# Tuning a minibinder against a DUF3052 domain-containing protein

The target is a bacterial DUF3052 domain-containing protein: MTAGYSGTPLATKLGYKRGMRLWFCGMPDSVRAEIDPDGIGVEEYDVATAGLQAAHIFVTARAEMERELTALRLLIEPAAMIWVSWPKQAAKVATDITEDVVRAVALPMGFVDVKVCAVDAVWSALKLVIRKELRAAQ

The starting design is a 92-residue minibinder: NRDNEGRNAKLRKLAARLYETAAKESGDPKLRLILNGVATLSGVFVEAKEKDLELIANSILAIFKKAMKSAGPKARKILAEFEKEFKEIIAQ

This is the structural model for those sequences.
Amino acid sequence: MTAGYSGTPLATKLGYKRGMRLWFCGMPDSVRAEIDPDGIGVEEYDVATAGLQAAHIFVTARAEMERELTALRLLIEPAAMIWVSWPKQAAKVATDITEDVVRAVALPMGFVDVKVCAVDAVWSALKLVIRKELRAAQ
Amino acid sequence: NRDNEGRNAKLRKLAARLYETAAKESGDPKLRLILNGVATLSGVFVEAKEKDLELIANSILAIFKKAMKSAGPKARKILAEFEKEFKEIIAQ
């Protein structure tokens, strides 16, 4: 059995569920096909909107990631999750993003990172949520 | 639509002013986050398809509404002026 990925469907590993209001940004077609959001029955938005329960962004530039997270911080529900995906070093895709860069950008905005996983051979992912003590303040 | 070009030019200028104002608010990180986020979403509005414009605009308006509930007097004044301008632009 292949490590985790094949034994647990990607959508399950990422926490995507029926009825979840979510937005994908820059998701590769192969990743989307594997997640199968229509099959799950998610409520998918074409643009980031207020009330999102989940978002997943695929980014290669720190400045782009910062802009997207800034907007998402204002749009998501308090208990929502954001997955940030960036290229693995081994993928040899040009990027100024590392796992530590994701934290350096996200933590000052009031996020905490709660899980790391691989999406595929190219993309790593870090799961962000709003810090618990900030959720009541909205 | 030809009205979209005039509106979009005004929104690009609004976004630039939002970013510039955010940069000047080093002592108010919450206000900076709000101004930068609204600026980013104004840029999203400019590039979006017609079918998505109402959702984006309503999201921006919701952000203003929520932010002003908790803002101090200075931040509220800044937000109210940008909200007014945003509403005037999208009403075109």
């Amino acid at each position: 059995m292949t490590a985790g990925y094949s034994g647990t469907p990607l959508a399950t590993k990422l926490g995507y569920k029926r009825g979840m209001r979510l937005w994908f940004c820059g998701m590769p077609d192969s990743v989307r096909a594997e997640i199968d959001p229509d099959g799950i029955g998610v409520e998918e938005y074409d643009v980031a909107t207020a009330g999102l329960q989940a978002a997943h962004i695929f980014v290669t530039a720190r400045a782009e990631m910062e802009r997207e997270l800034t907007a998402l911080r204002l749009l998501i529900e308090p208990a929502a999750m954001i997955w940030v995906s960036w290229p693995k070093q081994a993928a040899k895709v040009a990027t100024d993003i590392t796992e530590d860069v994701v934290r350096a950008v996200a933590l000052p905005m009031g996020f905490v990172d709660v899980k790391v996983c691989a999406v595929d051979a190219v993309w790593s992912a870090l799961k962000l949520v709003i810090r618990k003590e900030l959720r009541a303040a909205q | 639509n030809r009205d979209n070009e005039g509106r979009n030019a005004k929104l690009r200028k609004l976004a630039a002013r939002l970013y510039e104002t955010a940069a000047k608010e080093s002592g108010d990180p919450k206000l900076r986050l709000i101004l930068n986020g609204v600026a980013t979403l104004s840029g999203v509005f400019v590039e979006a398809k017609e079918k998505d414009l109402e959702l984006i605009a309503n999201s921006i308006l919701a952000i203003f509404k929520k932010a002003m509930k908790s803002a101090g007097p200075k931040a509220r004044k800044i937000l109210a002026e940008f909200e007014k301008e945003f509403k005037e632009i999208i009403a075109q």

The site on the target has two parts. A helical surface presents R67, E68, T70, A71, R73, L74 and L75, mixing hydrophobic and polar side chains. Beside it, a strand and loop run from Y45 through the acidic D46 to A50. The binder's second helix lies against the helical surface, while its third helix follows the loop and also reaches target L74, L75 and Q138.

All structures and binding effects described here come from model predictions, so experiments might tell a different story. Each mutant is built from and compared with the parent sequence, meaning the best design up to that point. Replacements are always in the binder.

## 1. L to S at position 33

Binder L33, in the second helix, rests against target T70, R73 and L74. Replacing it with serine is predicted to be very harmful, and the parent sequence stays as it is.

The mutant cannot be placed on the target with confidence. Serine is short and polar, so it probably fails to cover the nonpolar surface that leucine buries.

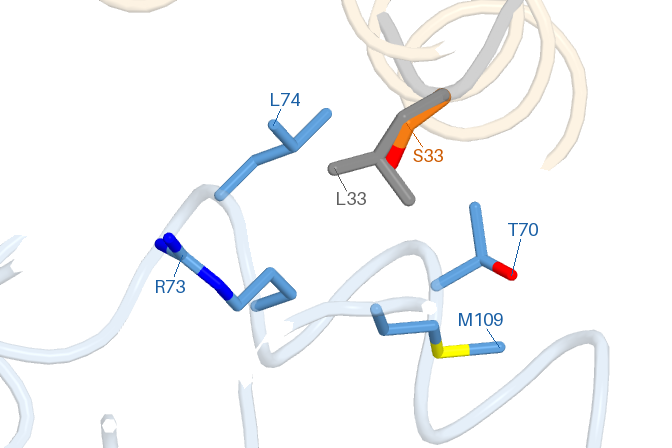
L to S at position 33, laid onto the parent's pose, with the old side chain in gray, the new one in orange and target T70, R73, L74 and M109 in blue. Here and below, any dashes link polar atoms that lie close in one sampled model; a bond that most other predictions lack is treated as absent in the text.

## 2. L to Q at position 55

In the third helix, binder L55 leans on target Y45. Glutamine here is predicted to be harmless, but it offers no gain and is not kept.

Q55 lies against target V47 and T49 instead, and binder L33 loses touch with target T70. Glutamine's methylene groups may supply enough packing to stand in for leucine.

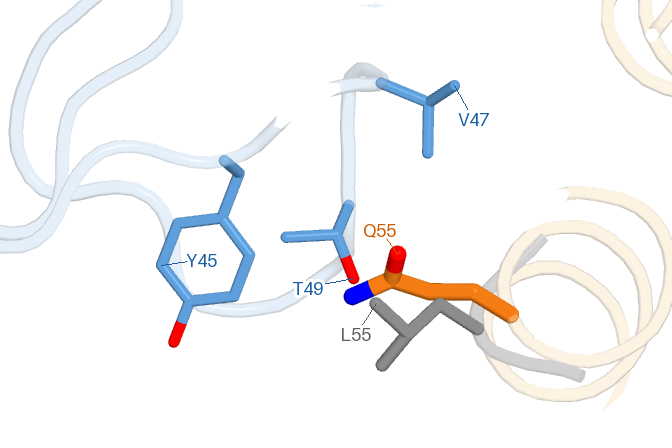
L to Q at position 55, with target Y45, V47 and T49.

## 3. L to A at position 55 and I to L at position 63

This mutant changes both binder L55, which touches target Y45, and I63, which sits against target L74 and L75. Together the replacements are predicted to be highly harmful, and both are dropped.

No reliable bound arrangement emerges. Alanine removes most of a side chain, while leucine moves isoleucine's branch point. Either could spoil the fit, and their effects cannot be separated here.

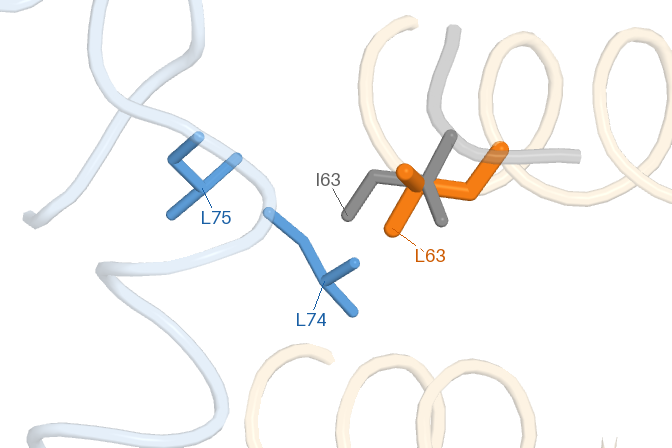
I to L at position 63, with target L74 and L75.

## 4. I to L at position 34

Binder I34, in the second helix, only grazes target L74. The switch to leucine is predicted to be helpful, so this mutant becomes the parent sequence.

L34 now packs against target L74. The two side chains are the same size, but leucine branches farther from the backbone, which probably puts its methyl groups within better reach. Leucine also tends to suit a helix better.

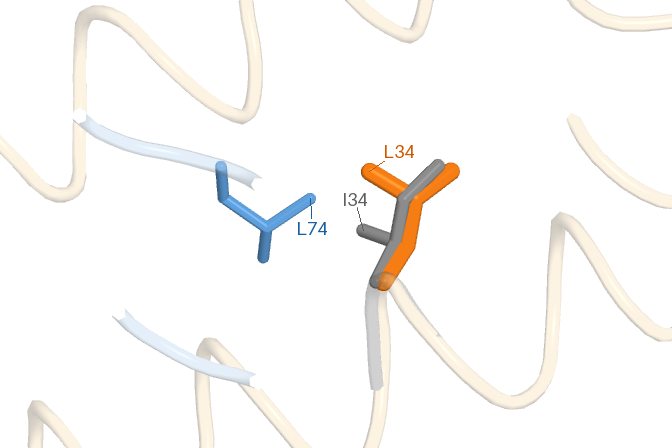
I to L at position 34, with target L74.

## 5. L to F at position 34

The newly placed binder L34, in contact with target L74, is exchanged for an aromatic residue. This is predicted to be harmful, and leucine stays.

F34 still meets target L74, but its neighbor L33 no longer touches target T70. The larger, rigid ring may nudge the helix out of position, suggesting that shape matters here as well as hydrophobicity.

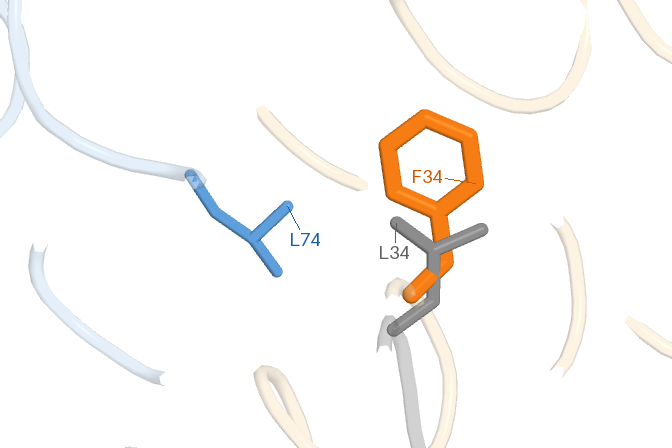
L to F at position 34, with target L74.

## 6. L to T at position 33

Threonine takes the place of binder L33, which covers target T70, R73 and L74. The predicted effect is severely harmful, so L33 is retained.

As with serine, the binder finds no dependable position on the target. Threonine has an extra methyl group but is still short and polar. Both results point to a need for a longer, nonpolar side chain.

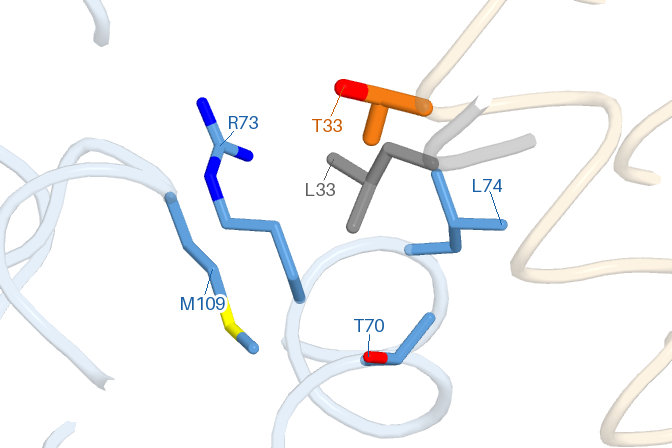
L to T at position 33, with target T70, R73, L74 and M109.

## 7. L to V at position 34 and D to H at position 52

Binder L34 packs against target L74. Binder D52, in the third helix, touches target V47 and lies near the like charge of target D46. Replacing both is predicted to be very harmful, and neither change is carried forward.

V34 only brushes target L74, while H52 hydrogen-bonds to target D46 and rests on D46 and V47. Valine's shorter reach is a plausible cause, although neither replacement is tested alone. A new hydrogen bond does not guarantee a better design.

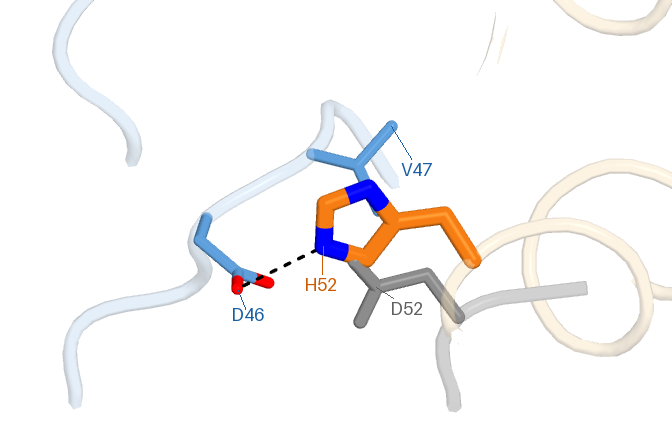
D to H at position 52, with target D46 and V47.

## 8. K to D at position 51

Binder K51, in the third helix, forms a salt bridge with target D46. Reversing its charge is predicted to be strongly harmful, so the parent sequence keeps lysine.

D51 makes no lasting contact with the target. The likely cost is the lost ion pair, perhaps compounded by bringing another negative charge toward the acidic loop.

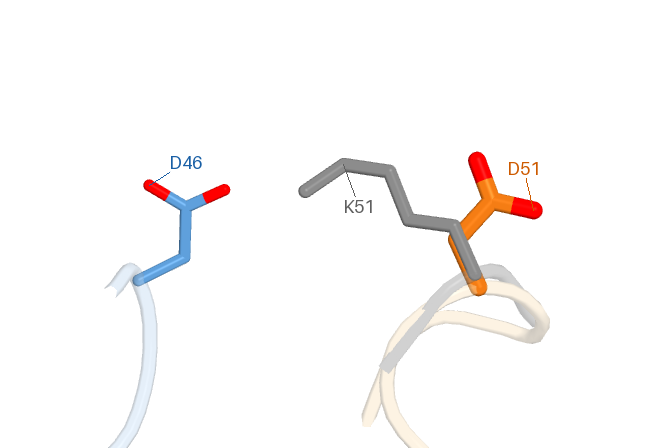
K to D at position 51, with target D46.

## 9. L to A at position 41 and L to D at position 55

Binder L41, in the second helix, lies on target A71 and L75, and L55 touches target Y45 and T49 in the current parent. This pair of replacements is predicted to be very harmful and is discarded.

The modelled complex is too uncertain to show new contacts. Alanine could leave a hydrophobic gap, and aspartate would be costly to bury, but the share of each is unknown.

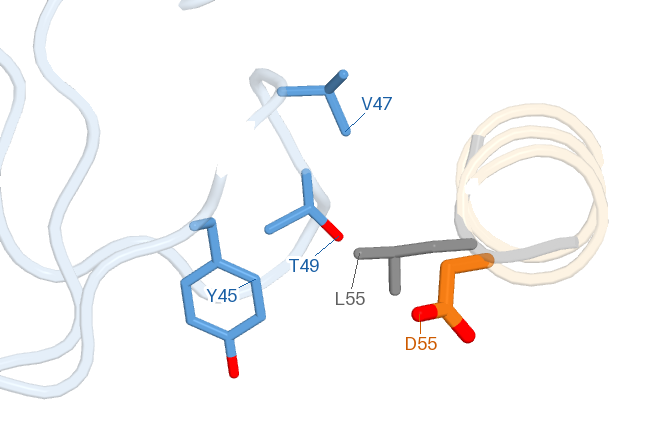
L to D at position 55, laid onto the parent's pose, with target Y45, V47 and T49.

## 10. Y to F at position 19 and L to M at position 34

Binder Y19, in the first helix, makes only glancing contact with target R67, while L34 sits against target L74. In combination, the replacements are predicted to be highly harmful, leaving the parent sequence unchanged.

There is no trustworthy placement, so contacts do not explain the result. Losing tyrosine's hydroxyl or introducing methionine's flexibility might each matter, even though both changes look conservative.

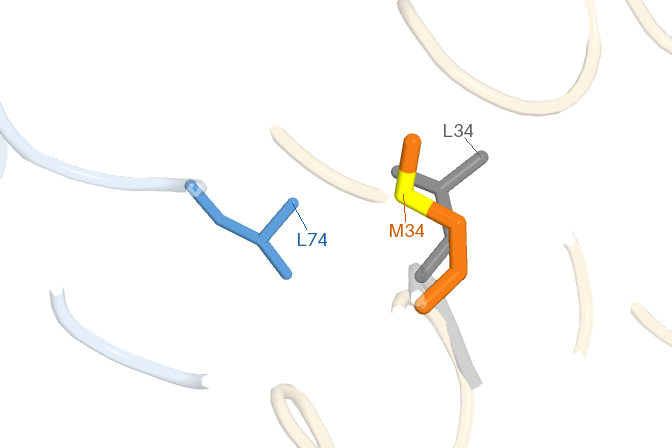
L to M at position 34, with target L74.

## 11. G to V at position 37

Binder G37, in the second helix, lightly touches target T70, A71 and L74. Giving it a valine side chain is predicted to be severely harmful, and glycine remains.

The mutant has no convincing bound position. Glycine probably lets the binder and target helices approach closely, leaving too little room for a branched side chain.

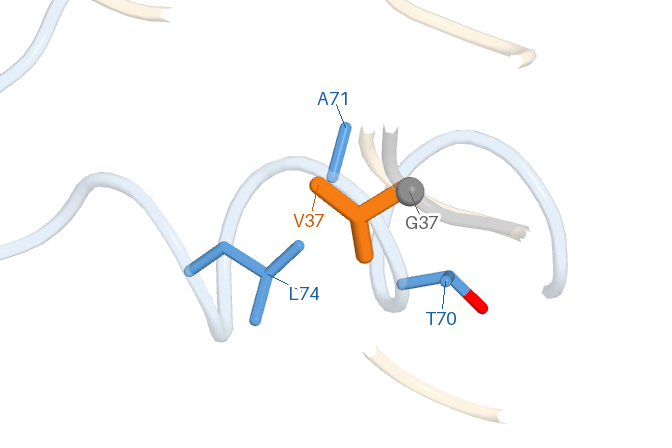
G to V at position 37, laid onto the parent's pose, with target T70, A71 and L74.

## 12. G to Y at position 37

The same binder glycine, skimming target T70, A71 and L74, now becomes tyrosine. The prediction is again very harmful, and the mutant is set aside.

Here too the binder cannot be docked with confidence. With both a branched and an aromatic side chain faring badly, crowding is the simplest inference. Sparse contact does not always mean there is space to fill.

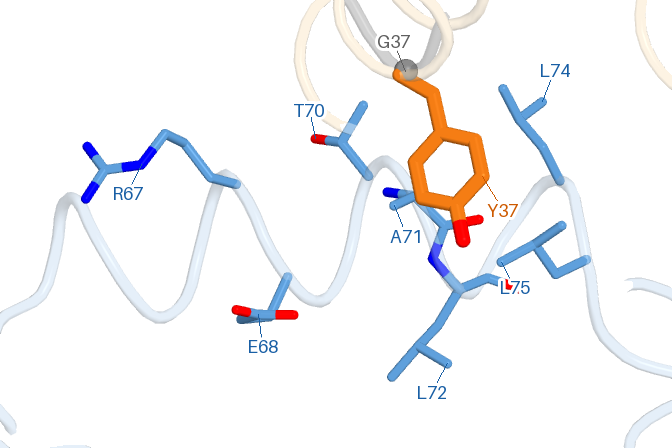
G to Y at position 37, laid onto the parent's pose, with target R67, E68, T70, A71, L72, L74 and L75.

## 13. E to P at position 5 and K to D at position 30

Neither binder E5, in the first helix, nor K30, in the second, holds a steady contact with the target. The double replacement is predicted to be helpful, and both changes enter the parent sequence.

P5 and D30 do not engage the target either, so contacts leave the gain unexplained. Proline and aspartate can both be favorable near the start of a helix, which suggests an effect on the binder's own fold. Neither can be credited alone.

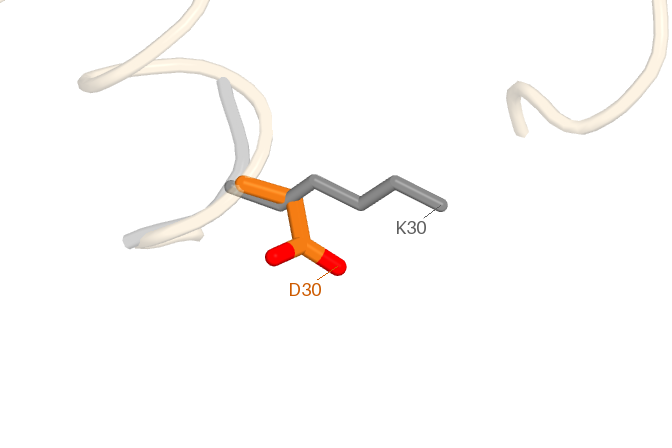
K to D at position 30, with no target residue close enough to be drawn.

## 14. T to Y at position 40

Binder T40, in the second helix, touches target R67. Tyrosine at this position is predicted to be helpful and is carried forward.

Y40 lies across target R67, E68 and A71 and hydrogen-bonds to E68. Elsewhere, binder L55 gains contact with target V47 and binder I63 with target L75, while binder L34 slips off target L74. The ring probably covers surface that threonine cannot reach, with its hydroxyl suiting the charged edge of the site.

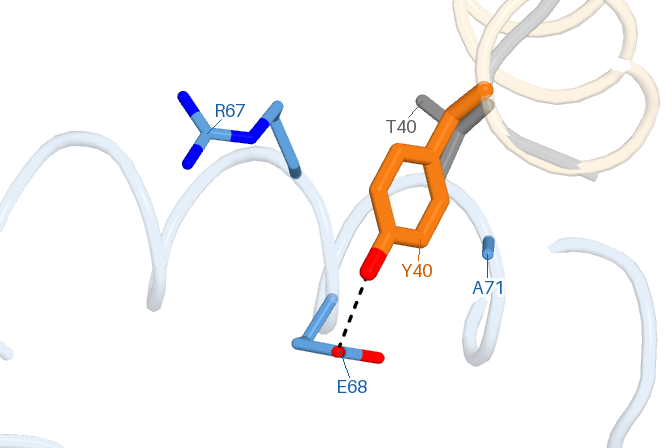
T to Y at position 40, with target R67, E68 and A71.

## 15. L to Q at position 55 and I to G at position 56

Binder L55 now rests on target Y45, V47 and T49, and its neighbor I56 also meets V47. Changing the two together is predicted to be strongly harmful, so both stay as they are.

Q55 still touches target Y45 and T49, but G56 has no stable contact. Binder Y40 moves its hydrogen bond from target E68 to E64, and binder S59 stops packing against target A50. Since Q55 alone is tolerated in an earlier parent, glycine is the likelier cause: it removes packing on V47 and may loosen the helix.

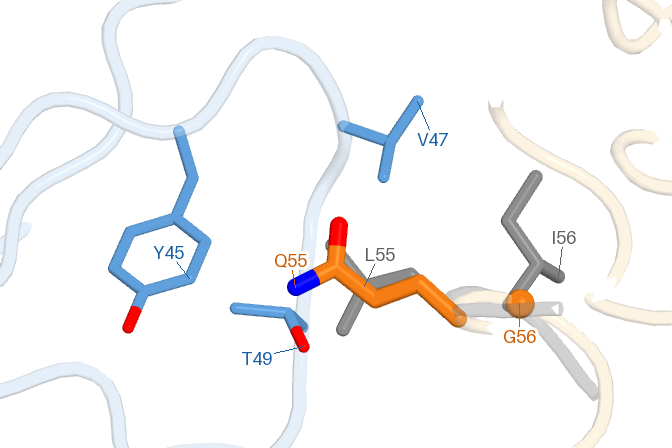
L to Q at position 55 and I to G at position 56, with target Y45, V47 and T49.

## 16. N to L at position 36

Binder N36, in the second helix, is just within reach of target T70. Leucine is predicted to be harmless but brings no advantage, and the parent sequence stands.

L36 likewise only skims T70, although binder L34 regains its packing against target L74. Position 36 seems too peripheral for added hydrophobicity to pay off.

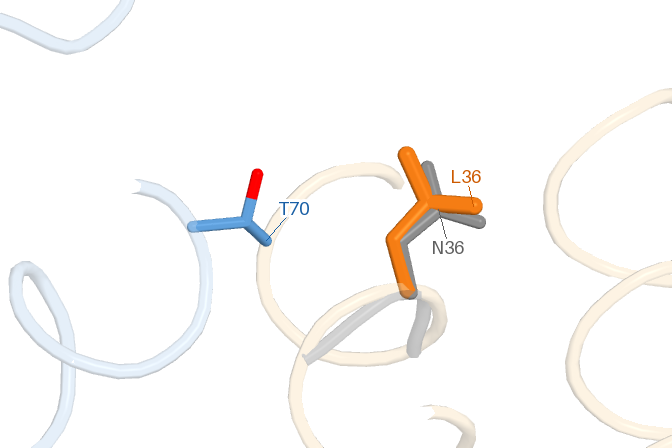
N to L at position 36, with target T70.

## 17. D to N at position 52

Binder D52 lies against target V47, with its negative charge close to target D46. Swapping in the uncharged amide is predicted to be neutral in effect, so D52 is kept.

N52 preserves the V47 contact and removes the like-charge pairing, while binder L55 loses its own contact with V47. The repulsion may be mild to begin with, or its relief may be offset by the lost packing.

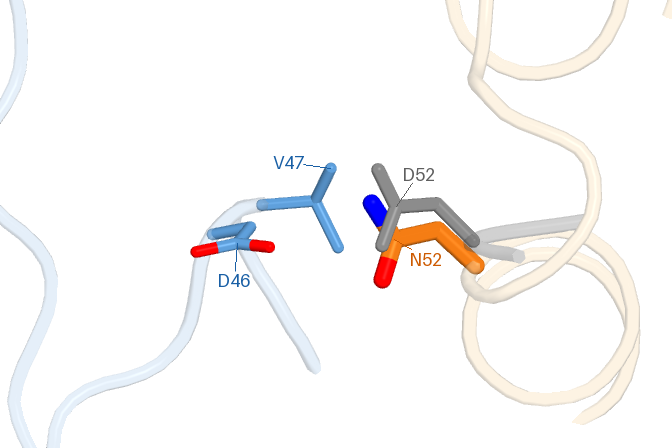
D to N at position 52, with target D46 and V47.

## The best design and what this target wants

Mutant 14 is the best overall and is predicted to be far better than the starting design, with a confidently modelled interface. It carries E to P at position 5, K to D at position 30, I to L at position 34 and T to Y at position 40.

Its sequence is: NRDNPGRNAKLRKLAARLYETAAKESGDPDLRLLLNGVAYLSGVFVEAKEKDLELIANSILAIFKKAMKSAGPKARKILAEFEKEFKEIIAQ

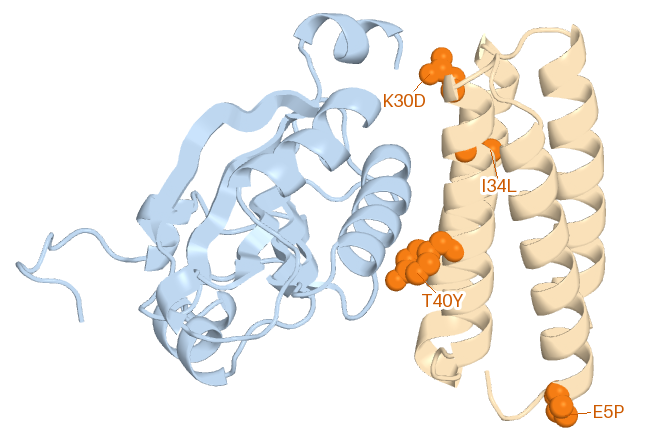
The whole final complex, with the target in pale blue, the binder in pale orange and the side chains that differ from the start as orange spheres.

Against the target's helical surface, the predictions favor well-fitted nonpolar side chains. Binder L33 covers target T70, R73, L74 and M109 in the final design, and short polar residues should be avoided there. Leucine is the preferred residue among those tried at binder position 34, position 37 is best left as glycine, and position 40 favors a tyrosine that can both pack and hydrogen-bond to target E68. Binder L41 and I63 add hydrophobic contact around target L75, though neither is varied alone.

Along the target's loop, the predictions favor a positive charge at binder position 51 to pair with target D46, and probably a substantial hydrophobic side chain at position 56 to meet target V47. Binder S59 hydrogen-bonds to target T49 and the backbone of A50, and binder K66 touches target Q138, but neither is tested. Binder position 55 accepts leucine or glutamine, whereas alanine and aspartate appear there only in poorly ranked pairs, and position 52 accepts aspartate or asparagine. Away from the interface, P5 and D30 are favored as a pair. Above all, the predictions argue against trimming the binder's hydrophobic contacts, reversing the charge at position 51 or adding bulk at position 37.